# Fitting an antibody to a RelE/ParE family toxin

How does an antibody hold a surface that is both oily and charged? This site, on a type II toxin-antitoxin RelE/ParE family toxin from Thalassospira, combines an N-terminal segment rich in nonpolar side chains with helices that carry several acidic ones. A binder has to cover the former without stranding the latter away from water or a partner.

Target sequence: MVIWSDHALSQLGQIHRYISETAPHYARHVSDTIADKSETLADFSARGRIVPEIGNPQIREIAVFSWRLIYQTDSGQTVIIAILHQRQSFTLPPTDND

Starting antibody Fv: VH: QVQLVQSGAEVKKPGSSVKVSCKASGGNINKLALSWVRQAPGQGLEWMGWILHLLDRRNYAQKFQGRVIITADESSNTAYMELNSLKSEDTAVYYCAKDLQIGGRSRFFGRRRILDIWGQGTMVTVSS VL: DIVLTQTPLSLPVSLGDQASISCRSSQSLLDSDGDNYLHWYLQKPGQSPKLLIYKASNRESGVPDRFSGSGSGTDFTLKISRVEAEDLGVYFCSQGNPGYGITFGAGTKLELK

Modelled complex:
Amino acid sequence: MVIWSDHALSQLGQIHRYISETAPHYARHVSDTIADKSETLADFSARGRIVPEIGNPQIREIAVFSWRLIYQTDSGQTVIIAILHQRQSFTLPPTDND
Amino acid sequence: QVQLVQSGAEVKKPGSSVKVSCKASGGNINKLALSWVRQAPGQGLEWMGWILHLLDRRNYAQKFQGRVIITADESSNTAYMELNSLKSEDTAVYYCAKDLQIGGRSRFFGRRRILDIWGQGTMVTVSS
Amino acid sequence: DIVLTQTPLSLPVSLGDQASISCRSSQSLLDSDGDNYLHWYLQKPGQSPKLLIYKASNRESGVPDRFSGSGSGTDFTLKISRVEAEDLGVYFCSQGNPGYGITFGAGTKLELK
């Protein structure tokens, strides 16, 4: 099962809103693709690369368009913890702080 | 924990409209997928439509297309269901309900709707 | 549209009885992920519906273990091993699969004899 943190959900909403200002159909396409790719991590959680800023093998990312979908794996559970633009640096978000 | 509190009972004349509110607490309306479900007296449950404000998505049951408008207002943390051109058969209790799938226990957003938290219901009576 | 047919529509019981409620779907609710997307709600008198069982067999938090769900594909069953007074009300099965909207069974009223 893939779980989304509140922080990652907020970031998804911000990305959607940002793109929607000029390209609402593309915004839907991006958010749908992010969600679809996140679901694949239930079965293939090791497919993403280790987040280079962190270096922890349990914190990985996949690329979806120009976005970094950052997730944590532990004991068969996958949590989407952040979505960042490919130019942004990742820092660990506060746990359950929304 | 999320709670949904709905507006009070309403009495309406045929041909008028009603707008029922659903205020979220313990959660952000922006992060919730909400359905509206109605129940005529002594009858079963009937789904009307759905909104996910975070991604500006909504969908209506075919029966209510053209008569129902579902919206949300992030600043007041409130969702709304407006039903137009009321008839006596629209007399029912109207519920808002939260989808379990948002907030990470299920597959992707609003695609498989499981309603885990319900508002208290709003009685709307349409009488001539 | 997916039609859900519940039987019986009325189920008179004595406290302590086992109760069994059937839900049949016009289409398979078994997903390619291996899960059956059929849900059960309980509406007690004067209250809103509450989620009881999701994905055929998973109890929602706070639901007593005397409730169990089973079934696959088109045929599903809700069982109550020992009916208590707090279990009385109307039980609805439901599905919410993509492209079909949410549909509900007609309900089964669990009531005292």

HC and LC mark the binder's heavy and light chains, each numbered sequentially rather than by an antibody scheme. All structures and changes in binding here are computed, and none is confirmed by measurement. Each mutant is made from, and compared with, the best design so far, called the baseline.

## HC G to E at position 103, HC R to T at position 107, LC E to A at position 60

None of the original residues steadily touches the target. Could these changes cost the binder some of its grip?

No, the predicted grip tightens, and this mutant becomes the baseline. The pose shifts: HC T107 rests on target M1, HC R105 meets target I3, HC S106 forms a backbone-to-backbone hydrogen bond with target W4, and HC R112 pairs with target E39. HC E103 and LC A60 make no lasting contact. The CDR-H3 loop seems better seated, though no single change can be credited.

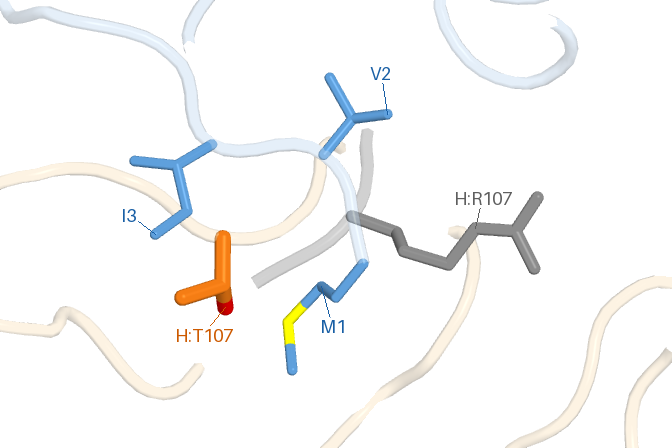
HC R to T at position 107 near target M1, V2 and I3, with the old binder overlaid on the new pose, the old side chain gray, the new orange and the target blue. Dashes in these pictures mark polar contacts in a single prediction; the text goes by what most predictions agree on, which may be fewer bonds.

## HC I to Y at position 102, HC T to I at position 107

In CDR-H3, HC I102 grazes target I3 and HC T107 lies against target M1. Can these changes be regarded as beneficial?

No, they are predicted to be highly detrimental. No reliable pose emerges, so crowding by the larger side chains is only a guess.

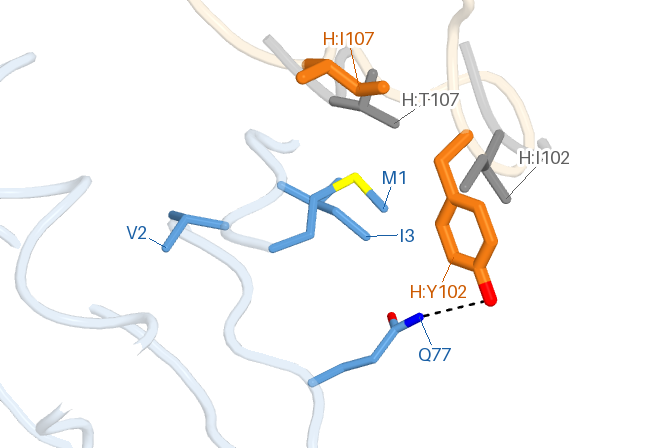
HC I to Y at position 102 and T to I at position 107, beside target M1, V2 and I3.

## HC D to Q at position 56, LC S to Y at position 32

HC D56 in CDR-H2 forms a salt bridge with target R28, while LC S32 in CDR-L1 hydrogen-bonds to target D43. Assuming both changes are made, is binding predicted to drop?

Yes, sharply, and the binder's placement becomes uncertain. Glutamine lacks the charge for a salt bridge, and tyrosine holds its hydroxyl much farther out than serine. Either could be responsible.

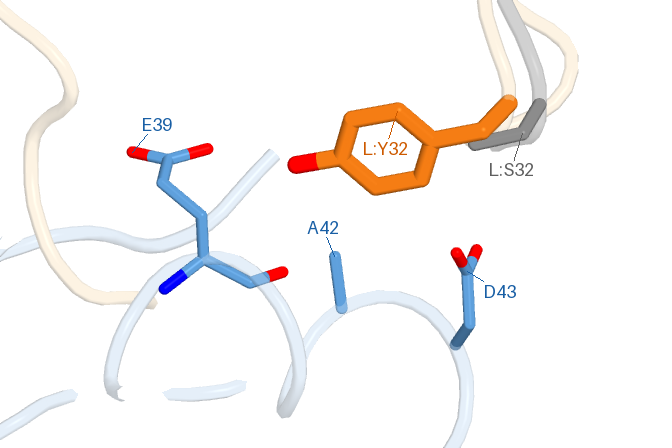
LC S to Y at position 32, overlaid on the earlier pose near target E39, A42 and D43.

## LC Y to H at position 37

LC Y37 in CDR-L1 just brushes target M1. Does histidine improve, impair or maintain binding?

It likely impairs it, and the model settles on no clear pose. Such a light contact does not readily explain the loss.

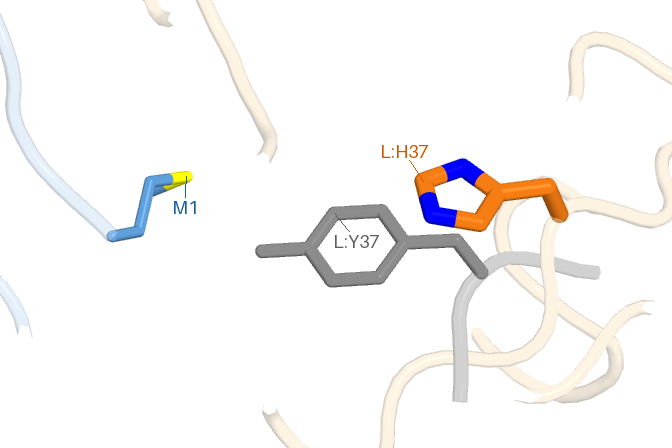
LC Y to H at position 37 beside target M1.

## HC L to Q at position 54, HC D to F at position 56, HC R to F at position 105

HC L54 sits against target L9 and G13, HC D56 pairs with target R28, and HC R105 leans on target I3. Do these changes bring stronger binding than the baseline's?

No, predicted binding weakens greatly, with no dependable pose. A polar group on a nonpolar patch and a missing salt bridge are both plausible costs, inseparable here from the effect of HC F105.

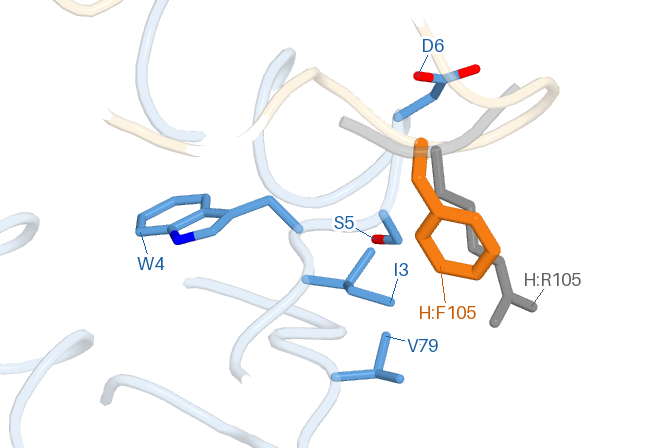
HC R to F at position 105 near target I3, W4 and V79.

## HC L to H at position 55, HC S to W at position 106, LC S to K at position 32

HC L55 nestles among target L12, H16 and S31. HC S106 bonds to the target W4 backbone, and LC S32 to target D43. Could these changes loosen the grip?

Yes, the predicted grip is far looser, and the pose is unresolved. Lysine might seem a natural partner for aspartate, but any benefit is hidden in a mutant that also swaps a packed leucine for a more polar ring and adds a bulky tryptophan.

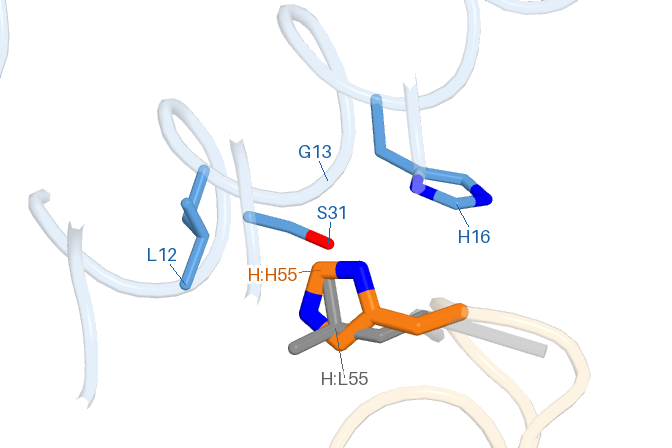
HC L to H at position 55, overlaid on the earlier pose near target L12, H16 and S31.

## HC I to Y at position 102, HC R to H at position 111, LC K to W at position 55

HC I102 skims target I3, HC R111 forms a salt bridge with target D36, and LC K55 in CDR-L2 touches target M1. Are these changes beneficial?

No, they are computed to be very harmful, leaving no trustworthy pose. Histidine, short and mostly neutral, is probably a poor substitute for arginine, although the added aromatic bulk could also matter.

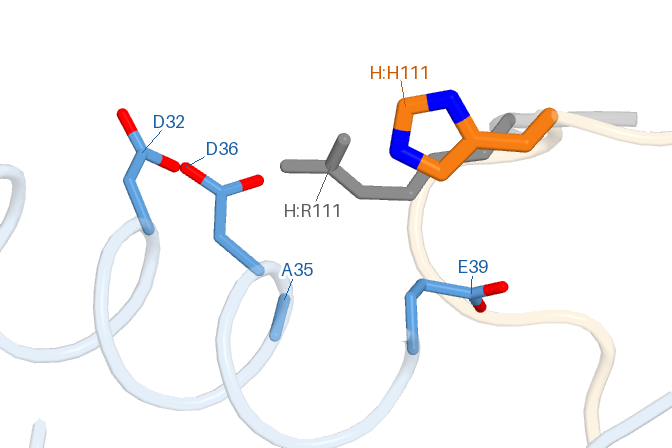
HC R to H at position 111, overlaid on the earlier pose near target D32, D36 and E39.

## HC S to L at position 106

HC S106 holds target W4 through its backbone. With leucine here, is binding predicted to drop?

Yes, it is. Leucine reaches target L9, but the backbone bond disappears, as does the contact between LC K55 and target M1. The new nonpolar contact apparently does not repay those losses.

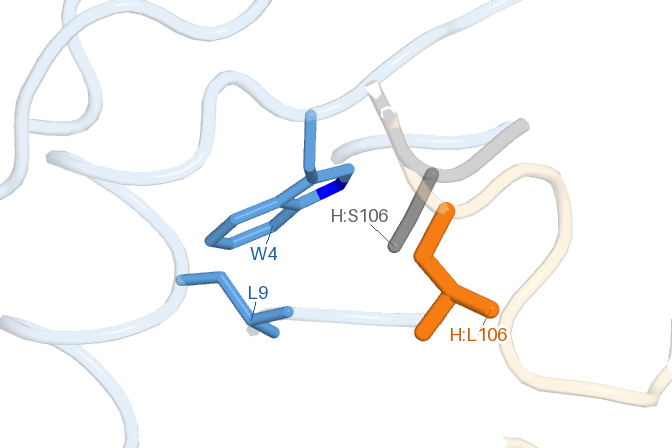
HC S to L at position 106 beside target W4 and L9.

## HC D to N at position 56, HC R to K at position 57, HC R to H at position 112

These residues form salt bridges with target R28, D32 and E39, respectively. Do the changes improve, impair or maintain binding?

They likely impair it severely, and the binder cannot be placed with assurance. The swaps look conservative, yet asparagine and histidine largely give up the charges, while lysine lacks arginine's forked hydrogen-bonding tip.

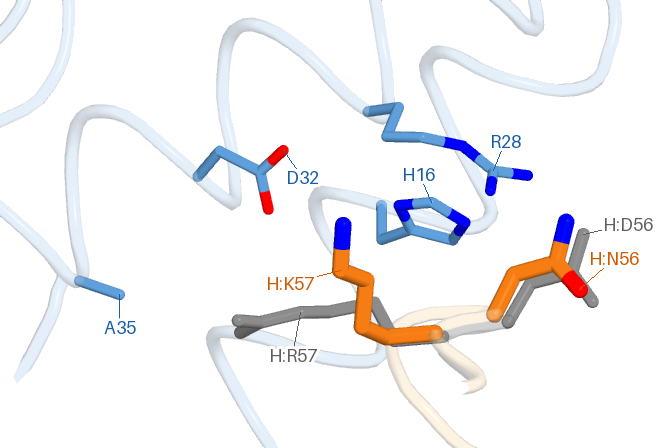
HC R to K at position 57 and D to N at position 56, overlaid on the earlier pose near target R28 and D32.

## HC T to E at position 107

HC T107 rests against target M1. Does glutamate bring stronger binding?

No, modelled binding weakens and the pose becomes doubtful. The nonpolar start of the target chain may suit compact threonine better than a longer, charged side chain.

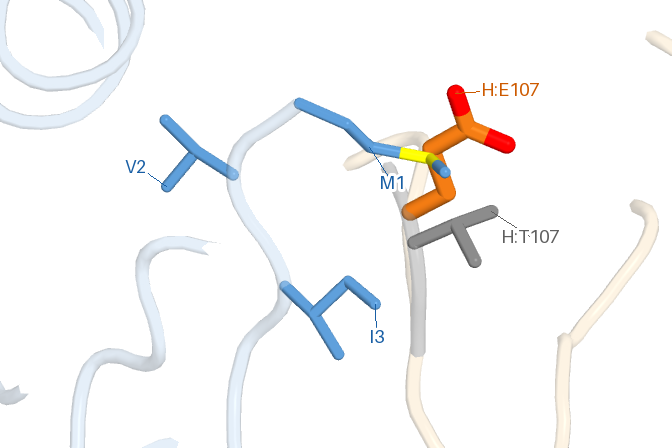
HC T to E at position 107 near target M1, V2 and I3.

## HC D to P at position 56

HC D56 supplies the negative partner for target R28. Could proline cost the binder some grip?

Yes, a great deal in the prediction, which yields no firm pose. Every replacement tried here removes the charge and appears in a much poorer mutant, suggesting that the salt bridge matters. Only proline is tested alone, however, and it may also distort the loop.

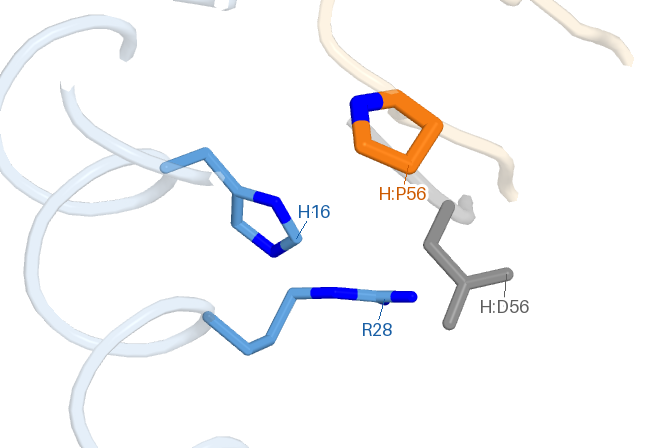
HC D to P at position 56 near target H16 and R28.

## HC K to Q at position 31, HC F to R at position 108

HC K31 in CDR-H1 forms a salt bridge with target D6 and both touches and hydrogen-bonds to target S10. HC F108 lightly meets target E39. Can these changes be considered beneficial?

No, they are predicted to be strongly detrimental, and no pose is convincing. Glutamine forfeits the charge pairing, and arginine evidently does not compensate and may do harm itself.

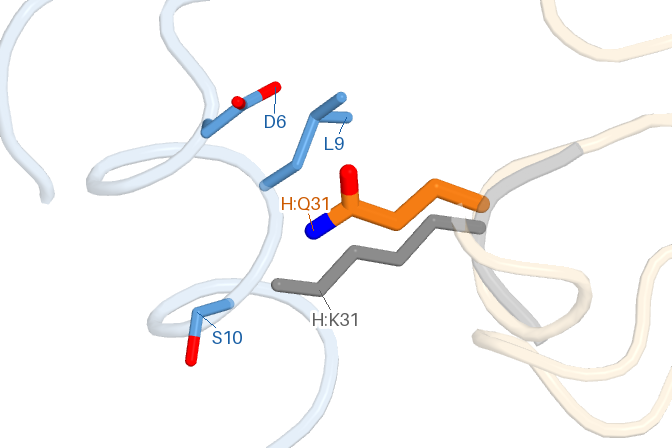
HC K to Q at position 31 near target D6, L9 and S10.

## HC K to E at position 31, HC S to T at position 106

HC K31 engages target D6 and S10, and HC S106 bonds to the target W4 backbone. With both changed, is binding expected to drop?

Yes, it is expected to fall. HC T106 keeps the backbone bond and touches target L9, and HC T107 gains a hydrogen bond to the target V2 backbone. But HC E31 puts a negative charge beside target D6, and LC K55 loses target M1. Repulsion in place of attraction is a plausible cause.

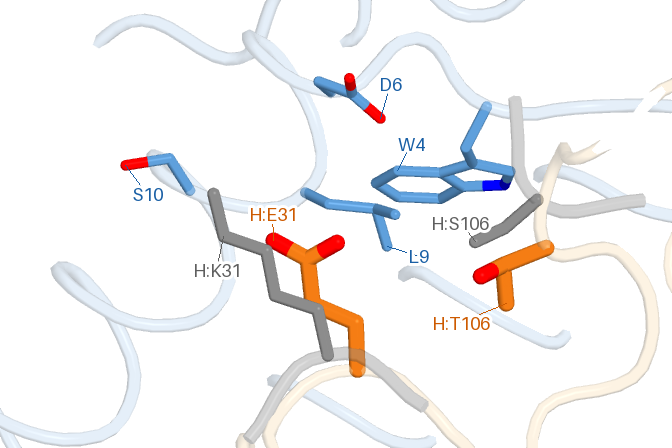
HC S to T at position 106 and K to E at position 31, near target W4, D6, L9 and S10.

## HC F to L at position 109

HC F109 in CDR-H3 presses against target W4, L9, L12 and A35. Does leucine improve, impair or maintain binding?

It likely improves it greatly, and this mutant is the new baseline. Leucine retains only the contact with target W4, so the contacts do not explain the gain. Perhaps a smaller nonpolar side chain lets the loop settle with less strain.

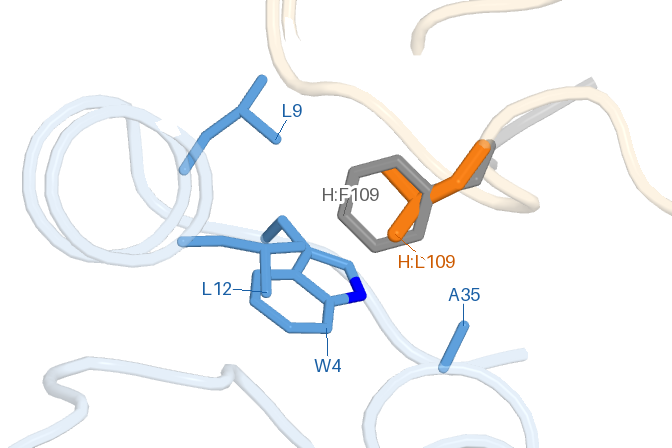
HC F to L at position 109 among target W4, L9, L12 and A35.

## HC S to Y at position 106, HC F to G at position 108

HC S106 still bonds to the target W4 backbone, and HC F108 now lies on target M1. Do these changes bring stronger binding?

Yes, stronger binding is predicted, and both carry forward into the baseline. HC Y106 keeps the backbone bond, covers target D6 and L9, and hydrogen-bonds to D6. HC G108 only grazes target V2 and E39.

Elsewhere, HC R105 gains contact with target W4 and V79, and HC R57 packs against target D32. HC I102 leaves target M1 and I3, and HC R111 loses a salt bridge to target E39. Tyrosine's ring and hydroxyl seem suited to this mixed patch, and glycine may give the loop room, but neither is tested alone.

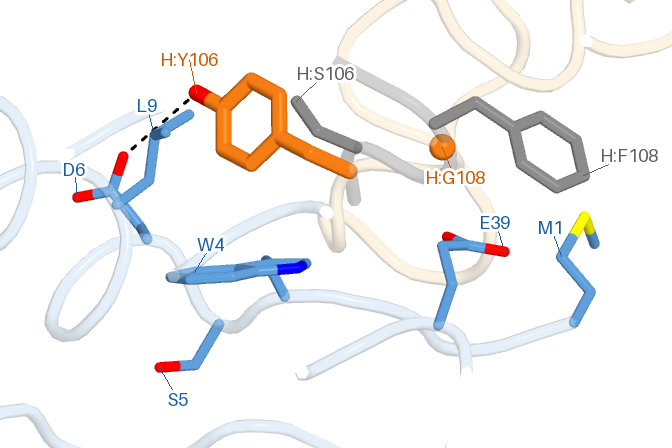
HC S to Y at position 106 and F to G at position 108, near target M1, W4, D6, L9 and E39.

## HC Y to D at position 106, HC L to F at position 109

HC Y106 engages target W4, D6 and L9, while HC L109 touches target W4. Could these changes cost some grip?

Yes, the predicted grip loosens greatly. HC D106 keeps only the backbone bond. HC F109 regains target L9, L12 and A35, while the added packing by HC R57 and R105 disappears. Restoring phenylalanine undoes an earlier gain, and aspartate probably sits poorly near target D6.

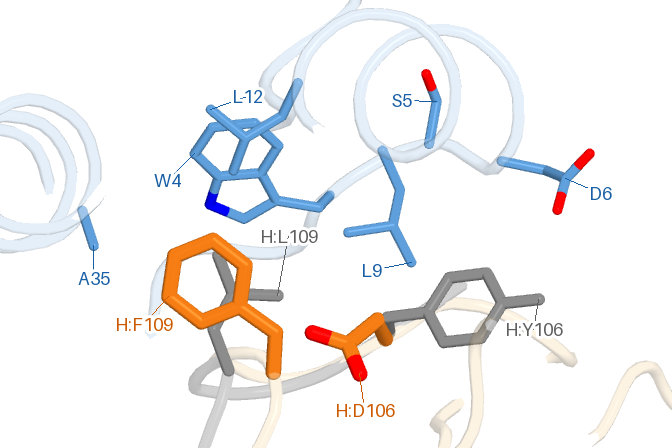
HC Y to D at position 106 and L to F at position 109, near target W4, D6, L9, L12 and A35.

## The resulting design

The best design carries HC E103, Y106, T107, G108 and L109, with LC A60. It is predicted to bind far better than the start, and its interface is modelled with confidence.

Final sequence: VH: QVQLVQSGAEVKKPGSSVKVSCKASGGNINKLALSWVRQAPGQGLEWMGWILHLLDRRNYAQKFQGRVIITADESSNTAYMELNSLKSEDTAVYYCAKDLQIEGRYTGLGRRRILDIWGQGTMVTVSS VL: DIVLTQTPLSLPVSLGDQASISCRSSQSLLDSDGDNYLHWYLQKPGQSPKLLIYKASNRASGVPDRFSGSGSGTDFTLKISRVEAEDLGVYFCSQGNPGYGITFGAGTKLELK

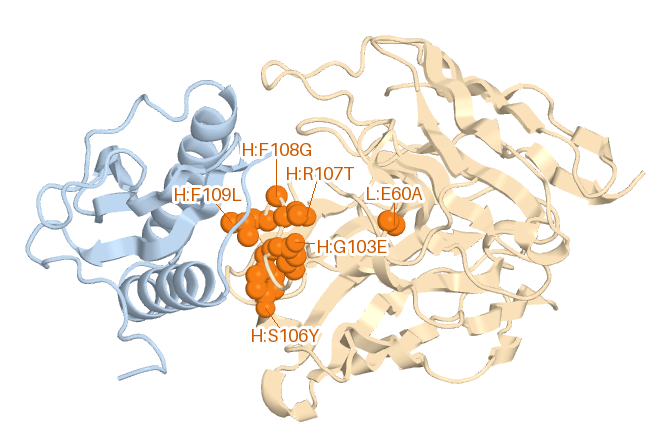
The final complex, with the target pale blue, the binder pale orange and the changed side chains as orange spheres.

## What does this target want from a binder?

The predictions favor a CDR-H3 that follows the target's N-terminal segment: HC R105 on target I3, W4 and V79, HC Y106 bonded to the W4 backbone and to D6, and compact HC T107 on M1. The clearest single preference is leucine over phenylalanine at HC 109, even though it touches less.

Around that loop, the predictions favor keeping nonpolar HC L54 and L55 against the helix bearing target L9 to H16. They also favor positive HC K31, R57, R111 and R112 opposite target D6, D32, D36 and E39, respectively. Aspartate remains preferred at HC 56, although its bridge to target R28 is not among the final contacts. LC Y37 and K55 sit by target M1, and small, polar LC S32 bonds to target D43. Many of these preferences rest on combined changes.

The models argue against removing those charges, placing acids near target D6 or at HC 107, and trading the backbone bond to target W4 for extra nonpolar contact.